A binder for this site on a protein tyrosine phosphatase from Polaromonas sp. YR568 faced a mixed surface. Leucine, methionine and proline side chains lay among acidic and basic groups, so covering the nonpolar parts risked taking water away from nearby charges. All structures here were modelled, and every effect on binding was calculated, not measured at the bench.

Target sequence: MARPSIHVLFVSCANRARSILAEACLNQLGKGRFHAFSCGMPGHTGGPIPEPVLEVLETASVATAGLHSKSWNEFTRMGTPRMDFVISLDEATARQHPSWPGQPDTALWGSPAILLPGIDSSELKTMSLQTLYSLRRRLELLVALPMHGSDRAALRSDIRDMAHMA

Starting design: MSRRALLALAGRDAEEALDRLIRRAERALRSGSAKDRAALRSFRLFFLHMRDRYRRRRRRFGESAEASFRPFAIRLAEIVLDFLRLNR

Predicted complex (target, then binder):
């Protein structure tokens, strides 16, 4: 018996690096069991995804089509897909996010900001790669979780515990 | 860690694989060689939790519990052993 897809929303301030990496990686790893999305804080989104971020995904054979920075307002409107989990990648977005439709479970997977002022392309590529592997470690555990007959509370607990596996 | 070593770890059952990961984390915590003890304690607690979950599910679902947990145990072993190597 097939289970419904689990919808996961990743949030980072600008939605141009960390949450993009997480969205792309989970969509590849999840193989239809998980559908990942990403967004950021209004006023900080809309900028282009830096080429080094796209390069690390492409080198890892992770699809990049359709990735773009967007405001979390796109996930609060009627008719948007409801999320099962919302994972913030920094404390600011974890504290400041809106009320999400459908009352998803939330978690904080703290990840250092990588779009630092003055960062050059080479540094950004290195930090993006390090961030990708750190997020991938937890995402691989997430998709491998034995969800055979599991309840939602167990999955919520596992996702929150993974915050410490960076 | 080589693929052969990972397959040997999981070649018995998921409980034994998790037991070995628990013991490995405990040894690393005792040796004083781990650079990030907080993360290592979290891994150990997660292994214990997953072993308890495996035991409950094995009672209820039999062989299908093993089929679902065995790939997870292999993947967990790979991730944890890479973590231990990088943080020596």
């Amino acid at each position: 018996m097939a289970r419904p897809s689990i919808h996961v929303l990743f949030v980072s301030c600008a939605n141009r690096a960390r949450s993009i990496l997480a969205e792309a990686c989970l969509n590849q790893l999840g193989k239809g069991r998980f559908h990942a999305f990403s967004c950021g804080m209004p006023g900080h989104t809309g900028g282009p995804i830096p080429e080094p971020v796209l390069e690390v995904l492409e080198t890892a054979s992770v699809a990049t089509a359709g990735l773009h920075s967007k405001s979390w307002n796109e996930f609060t409107r009627m008719g948007t897909p409801r999320m099962d989990f919302v994972i913030s990648l920094d404390e600011a977005t974890a504290r400041q996010h809106p009320s999400w439709p459908g009352q998803p479970d939330t978690a904080l997977w703290g990840s250092p900001a990588i779009l630092l002022p003055g960062i050059d392309s080479s540094e950004l590529k290195t930090m993006s790669l390090q961030t990708l592997y750190s997020l991938r470690r937890r995402l691989e555990l997430l998709v491998a979780l034995p969800m055979h007959g599991s309840d939602r509370a167990a999955l919520r607990s596992d996702i929150r515990d993974m915050a410490h596996m960076a | 860690m080589s693929r052969r070593a990972l397959l040997a770890l999981a070649g018995r059952d998921a409980e034994e694989a998790l037991d070995r990961l628990i013991r490995r984390a405990e040894r690393a915590l005792r040796s004083g060689s781990a650079k990030d003890r907080a993360a290592l304690r979290s891994f150990r607690l997660f292994f214990l939790h997953m072993r308890d979950r495996y035991r409950r599910r094995r009672r209820r679902f039999g062989e299908s519990a093993e089929a679902s947990f065995r790939p997870f145990a292999i993947r967990l072993a790979e991730i944890v052993l890479d973590f231990l190597r990088l943080n020596r």

The binder was an 88-residue minibinder that met the target through its third and fourth helices. Substitutions and residues numbered up to 88 belong to the binder, while those numbered 137 and above belong to the target. Each candidate was made from and compared with the parent, the best design up to that point.

## Candidate 1: positions 53 and 76

The substitutions were R to M at position 53 and L to A at position 76. R53, on helix 3, had touched A154 and formed a salt bridge with D158, while L76, on helix 4, had rested against L141. The pair was predicted to be deleterious and was dropped. No reliable bound structure emerged. Methionine cannot form a salt bridge and alanine has less reach than leucine, so either loss could have mattered.

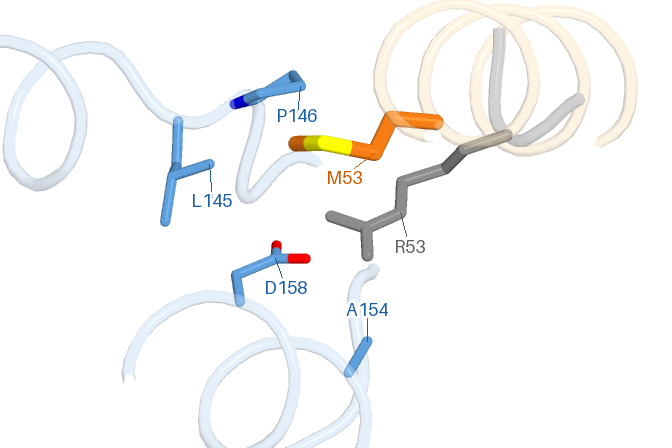
R to M at position 53, overlaid on the parent's pose near L145, P146, A154 and D158, with the old side chain gray, the new one orange and target residues blue. In every panel, a dashed line is a polar contact in that particular model; only those that persist from model to model count as bonds in the text.

## Candidate 2: positions 42 and 69

This candidate carried S to I at position 42 and F to V at position 69. S42 on helix 3 had contacted H164, and F69 on helix 4 had lain against the loop residue P146. A weaker binder was expected, so the parent stayed. Its placement on the target was uncertain. Isoleucine may have crowded the histidine, or valine may have been a poor replacement for a ring facing proline.

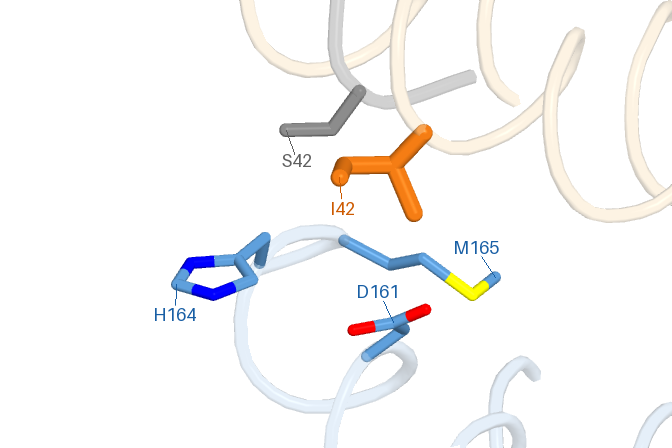
S to I at position 42, with target D161, H164 and M165.

## Candidate 3: positions 46 and 76

F to M at position 46 was combined with L to K at position 76. The old residues had made nonpolar contacts with M165 and L141, respectively. The combination was predicted to be deleterious and was not kept. Without a dependable model, the cause could only be inferred: it removed an aromatic ring and put a charge where a leucine had met a leucine.

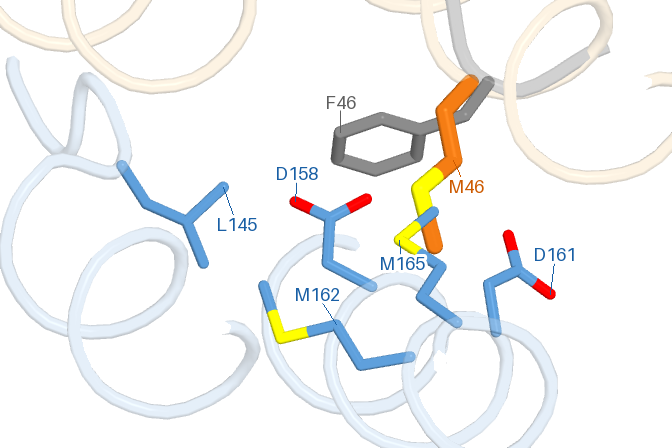
F to M at position 46, overlaid on the parent's pose near L145, D158, D161, M162 and M165.

## Candidate 4: positions 75 and 79

Helix 4 received R to E at position 75 and I to E at position 79. R75 had formed a salt bridge with E140, and I79 had touched R137 and L141. The candidate was expected to be a weaker binder and was set aside. It could not be placed with confidence. E75 would probably repel E140, and E79, despite the nearby R137, would offer little to L141.

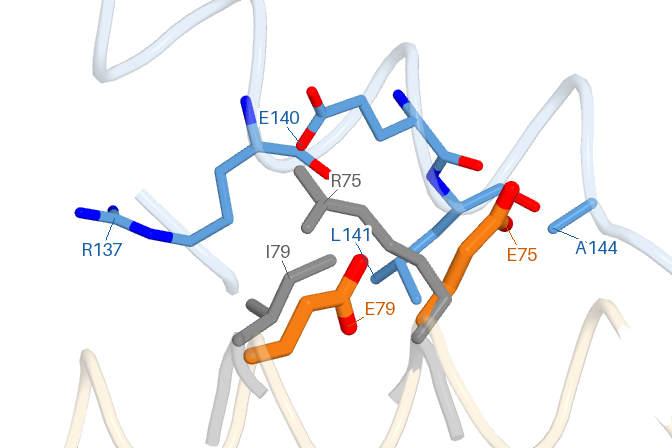
R to E at position 75 and I to E at position 79, overlaid on the parent's pose near R137, E140, L141 and A144.

## Candidate 5: positions 43 and 75

Here F to R at position 43 accompanied R to I at position 75. F43 on helix 3 had leaned against M165, and R75 had paired with E140. The predicted effect was deleterious, leaving the parent in place. The binding mode was unresolved, plausibly because a nonpolar contact had acquired a charge while a salt bridge had lost one.

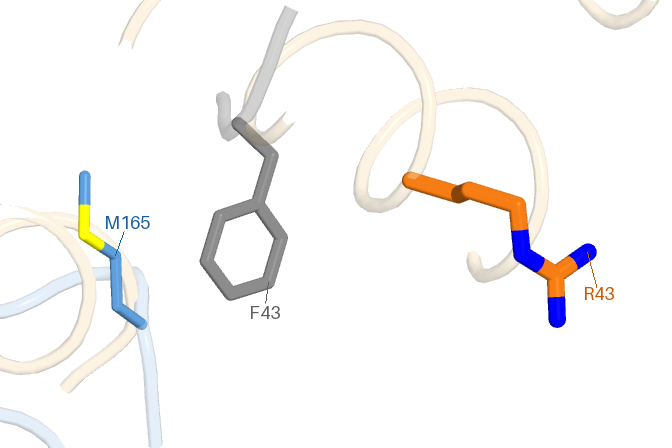
F to R at position 43, overlaid on the parent's pose beside M165.

## Candidate 6: positions 46 and 49

Helix 3 took F to Y at position 46 and H to N at position 49. F46 had contacted M165, whereas H49 had only grazed D158. This candidate was expected to bind more weakly and was discarded. No trustworthy complex was obtained. Tyrosine's hydroxyl may have been costly in nonpolar surroundings, though asparagine could also have contributed.

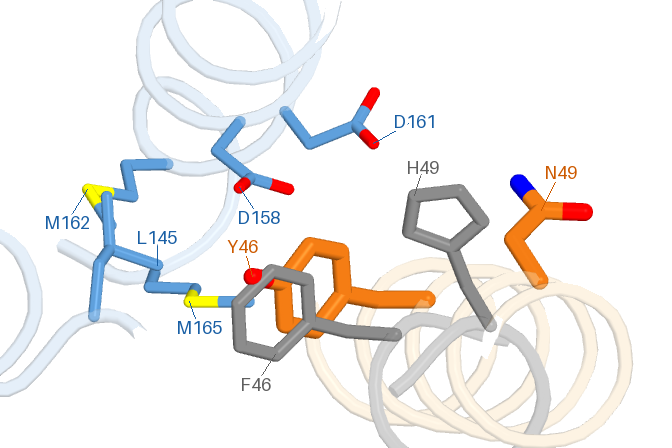
F to Y at position 46 and H to N at position 49, with L145, D158, D161, M162 and M165.

## Candidate 7: positions 53 and 75

R to Q at position 53 was paired with R to E at position 75. These arginines had formed salt bridges with D158 and E140, respectively. Replacing both was predicted to be deleterious, and the parent was retained. The model offered no firm placement. Glutamine can hydrogen-bond but has no charge, and glutamate reverses it, so both ion pairs were presumably lost.

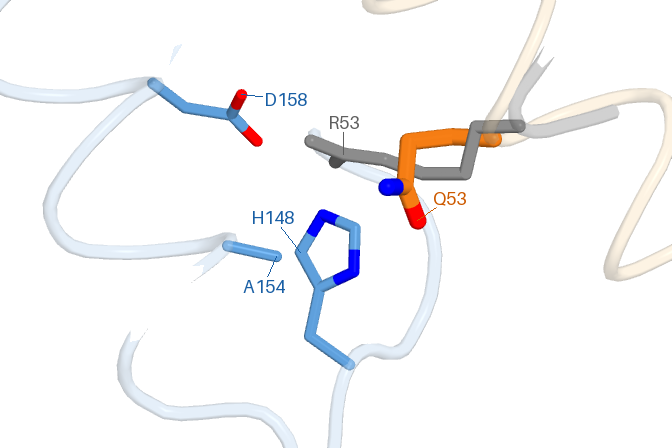
R to Q at position 53, with H148, A154 and D158.

## Candidate 8: positions 42 and 43

The substitutions were S to A at position 42 and F to A at position 43, whose old side chains had touched H164 and M165. The expected result was a weaker binder, and neither change was kept. The bound arrangement was uncertain. Removing a hydroxyl and a large ring probably left too little to hold the end of the target helix.

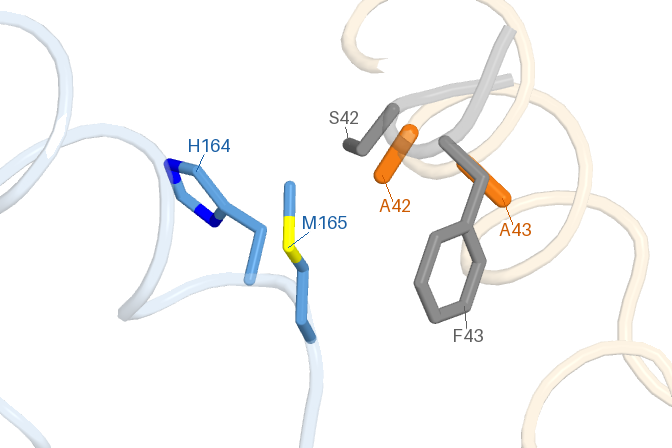
S to A at position 42 and F to A at position 43, overlaid on the parent's pose near H164 and M165.

## Candidate 9: positions 68 and 79

On helix 4, S to R at position 68 came with I to V at position 79. S68 had only brushed P146 and H148, and I79 had contacted R137 and L141. The pair was predicted to be beneficial, and this candidate became the parent. R68 now lay against H148, while V79 kept both of isoleucine's partners. Arginine's longer reach toward the loop was a plausible reason, although neither substitution was tested alone.

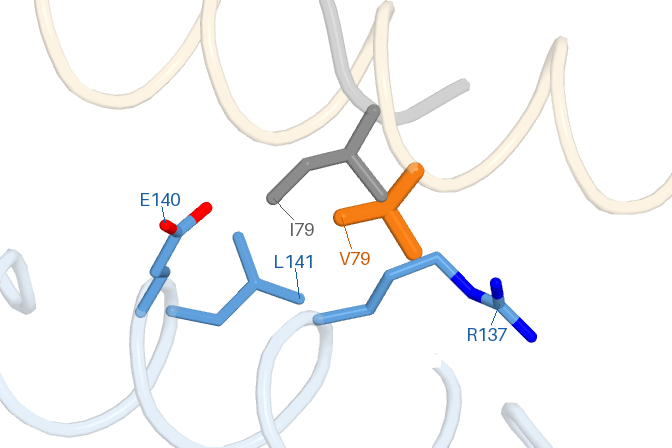
I to V at position 79, with R137, E140 and L141.

## Candidate 10: positions 53 and 69

This candidate had R to K at position 53 and F to Y at position 69. R53 had paired with D158, and F69 had covered P146. It was expected to be a much stronger binder and replaced the parent.

K53 formed salt bridges with both D158 and D161 and a hydrogen bond with S157, while Y69 stayed against P146. Elsewhere, L45 gained contact with H164, F46 with M162 and F47 with M165, though S42 lost its side-on contact with H164. Lysine's compact charged tip may have fitted the acidic cluster better and let helix 3 settle, but tyrosine's share could not be separated.

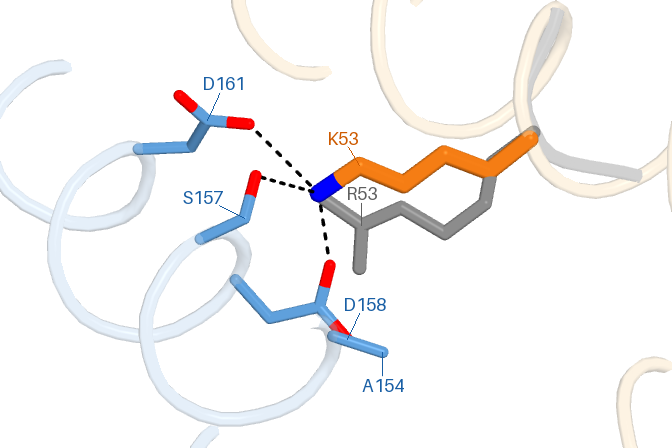
R to K at position 53, with the old binder overlaid on the new pose near A154, S157, D158 and D161.

## Candidate 11: positions 53 and 75

K to P at position 53 was joined by R to S at position 75. K53 had engaged S157, D158 and D161, and R75 had touched A144 and paired with E140. The prediction was strongly deleterious, so the parent stood. No credible bound structure was found. Both positive charges were gone, and proline, which lacks a backbone amide hydrogen, may also have distorted helix 3.

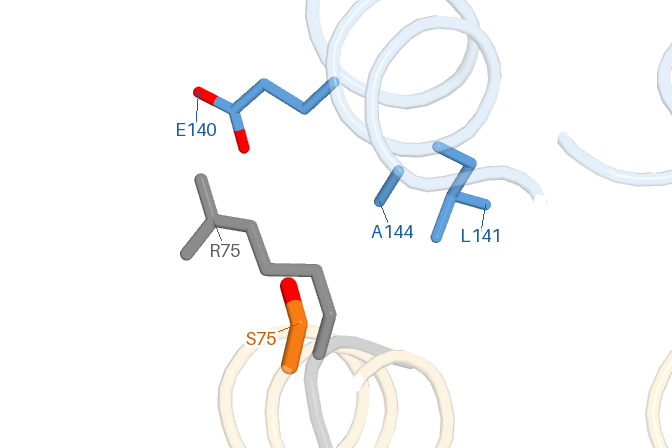
R to S at position 75, overlaid on the parent's pose near E140, L141 and A144.

## Candidate 12: positions 45 and 69

The changes were L to R at position 45 and Y to I at position 69. L45 on helix 3 had rested against H164, and Y69 against P146. A much weaker binder was expected, and the candidate was dropped. R45 hardly reached H164, and I69 made no lasting target contact. F46 gained L141 and H164 but lost M162, F47 left M165, and S42 lost a hydrogen bond to the H164 backbone. Loosening two separate contacts may have let the interface slip.

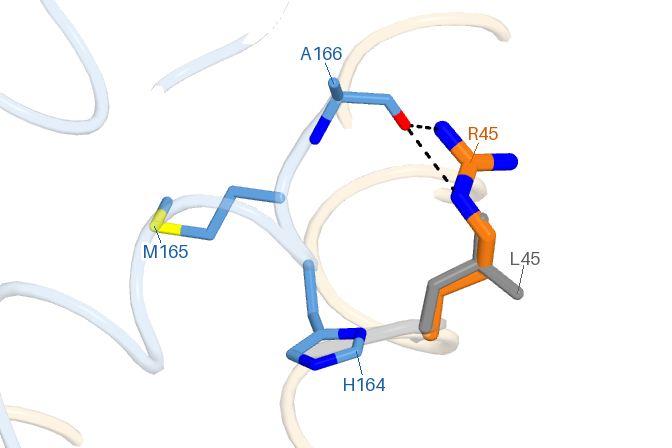
L to R at position 45, with the old binder overlaid on the new pose near H164, M165 and A166.

## Candidate 13: positions 43 and 46

F to R at position 43 was combined with F to A at position 46. F43 had touched R137 and M165, while F46 had spanned D161, M162 and M165. The pair was predicted to be strongly deleterious and was not adopted. R43 hydrogen-bonded to the A166 backbone but sat near the like-charged R137, and A46 touched only H164. M50 and F72 picked up some vacated contacts, while S42, L45 and H49 lost interactions. Repulsion and the loss of two rings probably outweighed the gains.

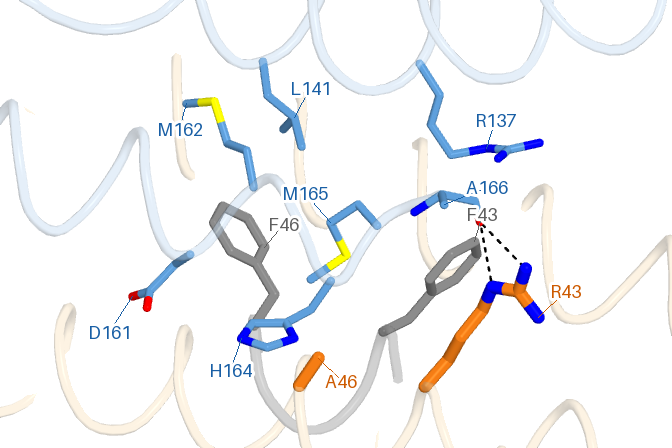
F to R at position 43 and F to A at position 46, with R137, D161, M162, H164, M165 and A166.

## Candidate 14: positions 45 and 49

This candidate carried L to T at position 45 and H to K at position 49. L45 had contacted H164, and H49 had touched and hydrogen-bonded to D161. The effect was predicted to be about neutral, and the parent was unchanged. T45 kept H164, while K49 lay against D161 and H164 without a salt bridge. A positive charge near an aspartate apparently did not guarantee a gain, though the two changes might have offset each other.

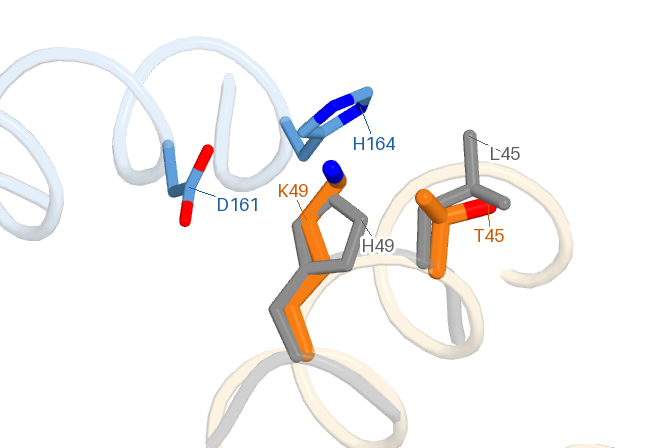
L to T at position 45 and H to K at position 49, with D161 and H164.

## Candidate 15: positions 14 and 49

A to I at position 14 accompanied H to L at position 49. A14, on helix 2, had made no persistent target contact, while H49 had hydrogen-bonded to D161. The candidate was expected to be a stronger binder and became the parent.

I14 remained off the interface, and L49 touched D161 without the hydrogen bond. On helix 4, R68 gained G149, Y69 formed a hydrogen bond with S150, and F72 traded P146 for M162. The contacts at the substituted positions did not explain the gain, which may have come from a shift in how the helices sat.

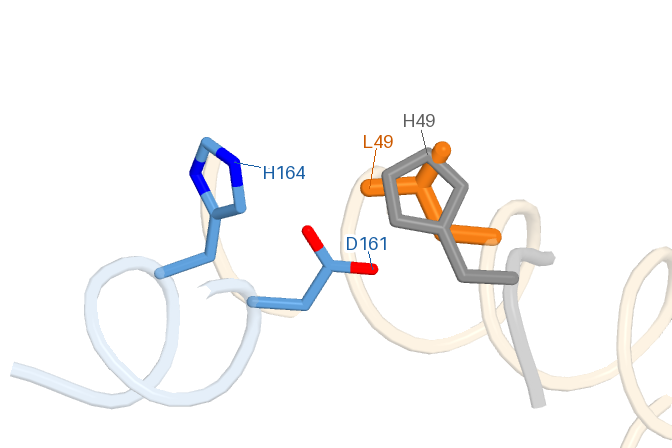
H to L at position 49, with D161 and H164.

## Candidate 16: positions 46 and 80

F to L at position 46 was paired with V to S at position 80. F46 had contacted D161, M162 and M165, and V80 on helix 4 had just skimmed M165. The predicted effect was strongly deleterious, and both were discarded. L46 no longer reached M162, and S80 had no stable target contact. R57 gained a hydrogen bond to the A154 backbone, but S42 lost its own to H164, F43 left R137 and F47 left M165. Leucine may have underfilled the ring's space, although S80 could also have loosened the binder's packing.

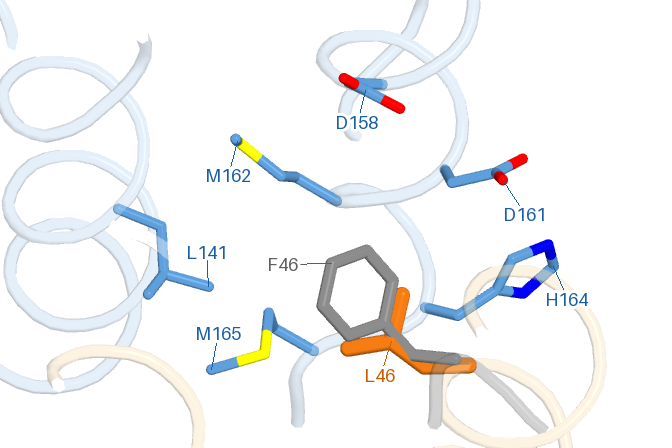
F to L at position 46, with L141, D158, D161, M162, H164 and M165.

## Candidate 17: positions 45 and 46

The substitutions were L to K at position 45 and F to L at position 46. L45 had touched H164, and F46 had covered D161, M162 and M165. This candidate was expected to be a much weaker binder, so the parent remained. K45 kept H164, while L46 exchanged M162 for H164. F43, Y69 and V79 found new partners, but the same S42, F43 and F47 interactions vanished as in candidate 16. That repetition pointed to the shared leucine, without isolating it.

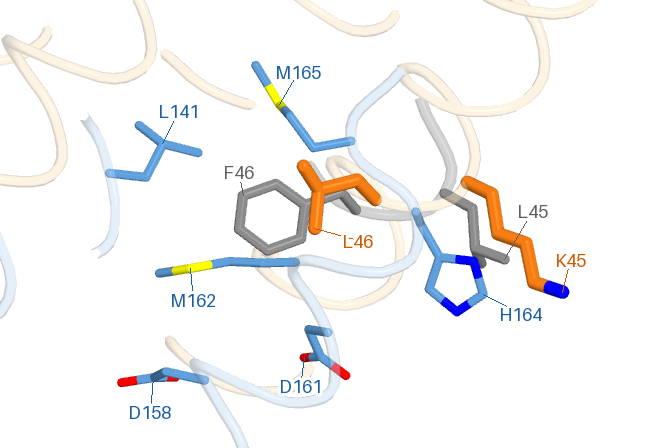
L to K at position 45 and F to L at position 46, with L141, D158, D161, M162, H164 and M165.

## Final design and target preferences

Candidate 15 was the best overall, with a confidently modelled interface, and was expected to be a much stronger binder than the starting design. It retained six substitutions, giving I14, L49, K53, R68, Y69 and V79.

Final sequence: MSRRALLALAGRDIEEALDRLIRRAERALRSGSAKDRAALRSFRLFFLLMRDKYRRRRRRFGESAEARYRPFAIRLAEVVLDFLRLNR

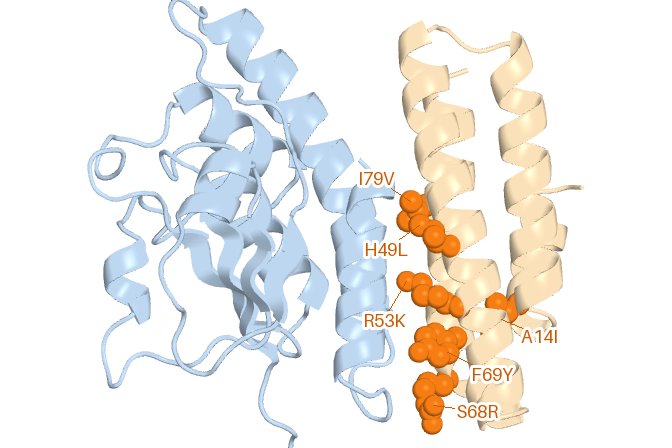
The final complex, with the target pale blue, the binder pale orange and the side chains that differ from the start as orange spheres.

Since substitutions always came in pairs, preferences at single positions remained inferences. The predictions favored a nonpolar center, with phenylalanines at binder positions 43, 46 and 47 around target M165, F46 also reaching M162, and F72 and L76 against L141. Around this center they favored positive side chains facing the target's acids: K53 at D158 and D161, supported by R57 at D158, and R75 at E140. The target loop was best served by an aromatic residue at position 69 against P146 and a long arginine at 68, while S42 held the H164 backbone. Position 79 accepted valine or isoleucine, position 45 leucine or threonine, and position 49 histidine, lysine or leucine.

The predictions argued against replacing F43 or F46, removing the positive charge at 53 or 75, and putting a small or charged residue at 76. Branched aliphatic residues at 69, a positive charge at 45, an acid at 79, proline in helix 3, and isoleucine or alanine at 42 also appeared only in candidates expected to bind more weakly.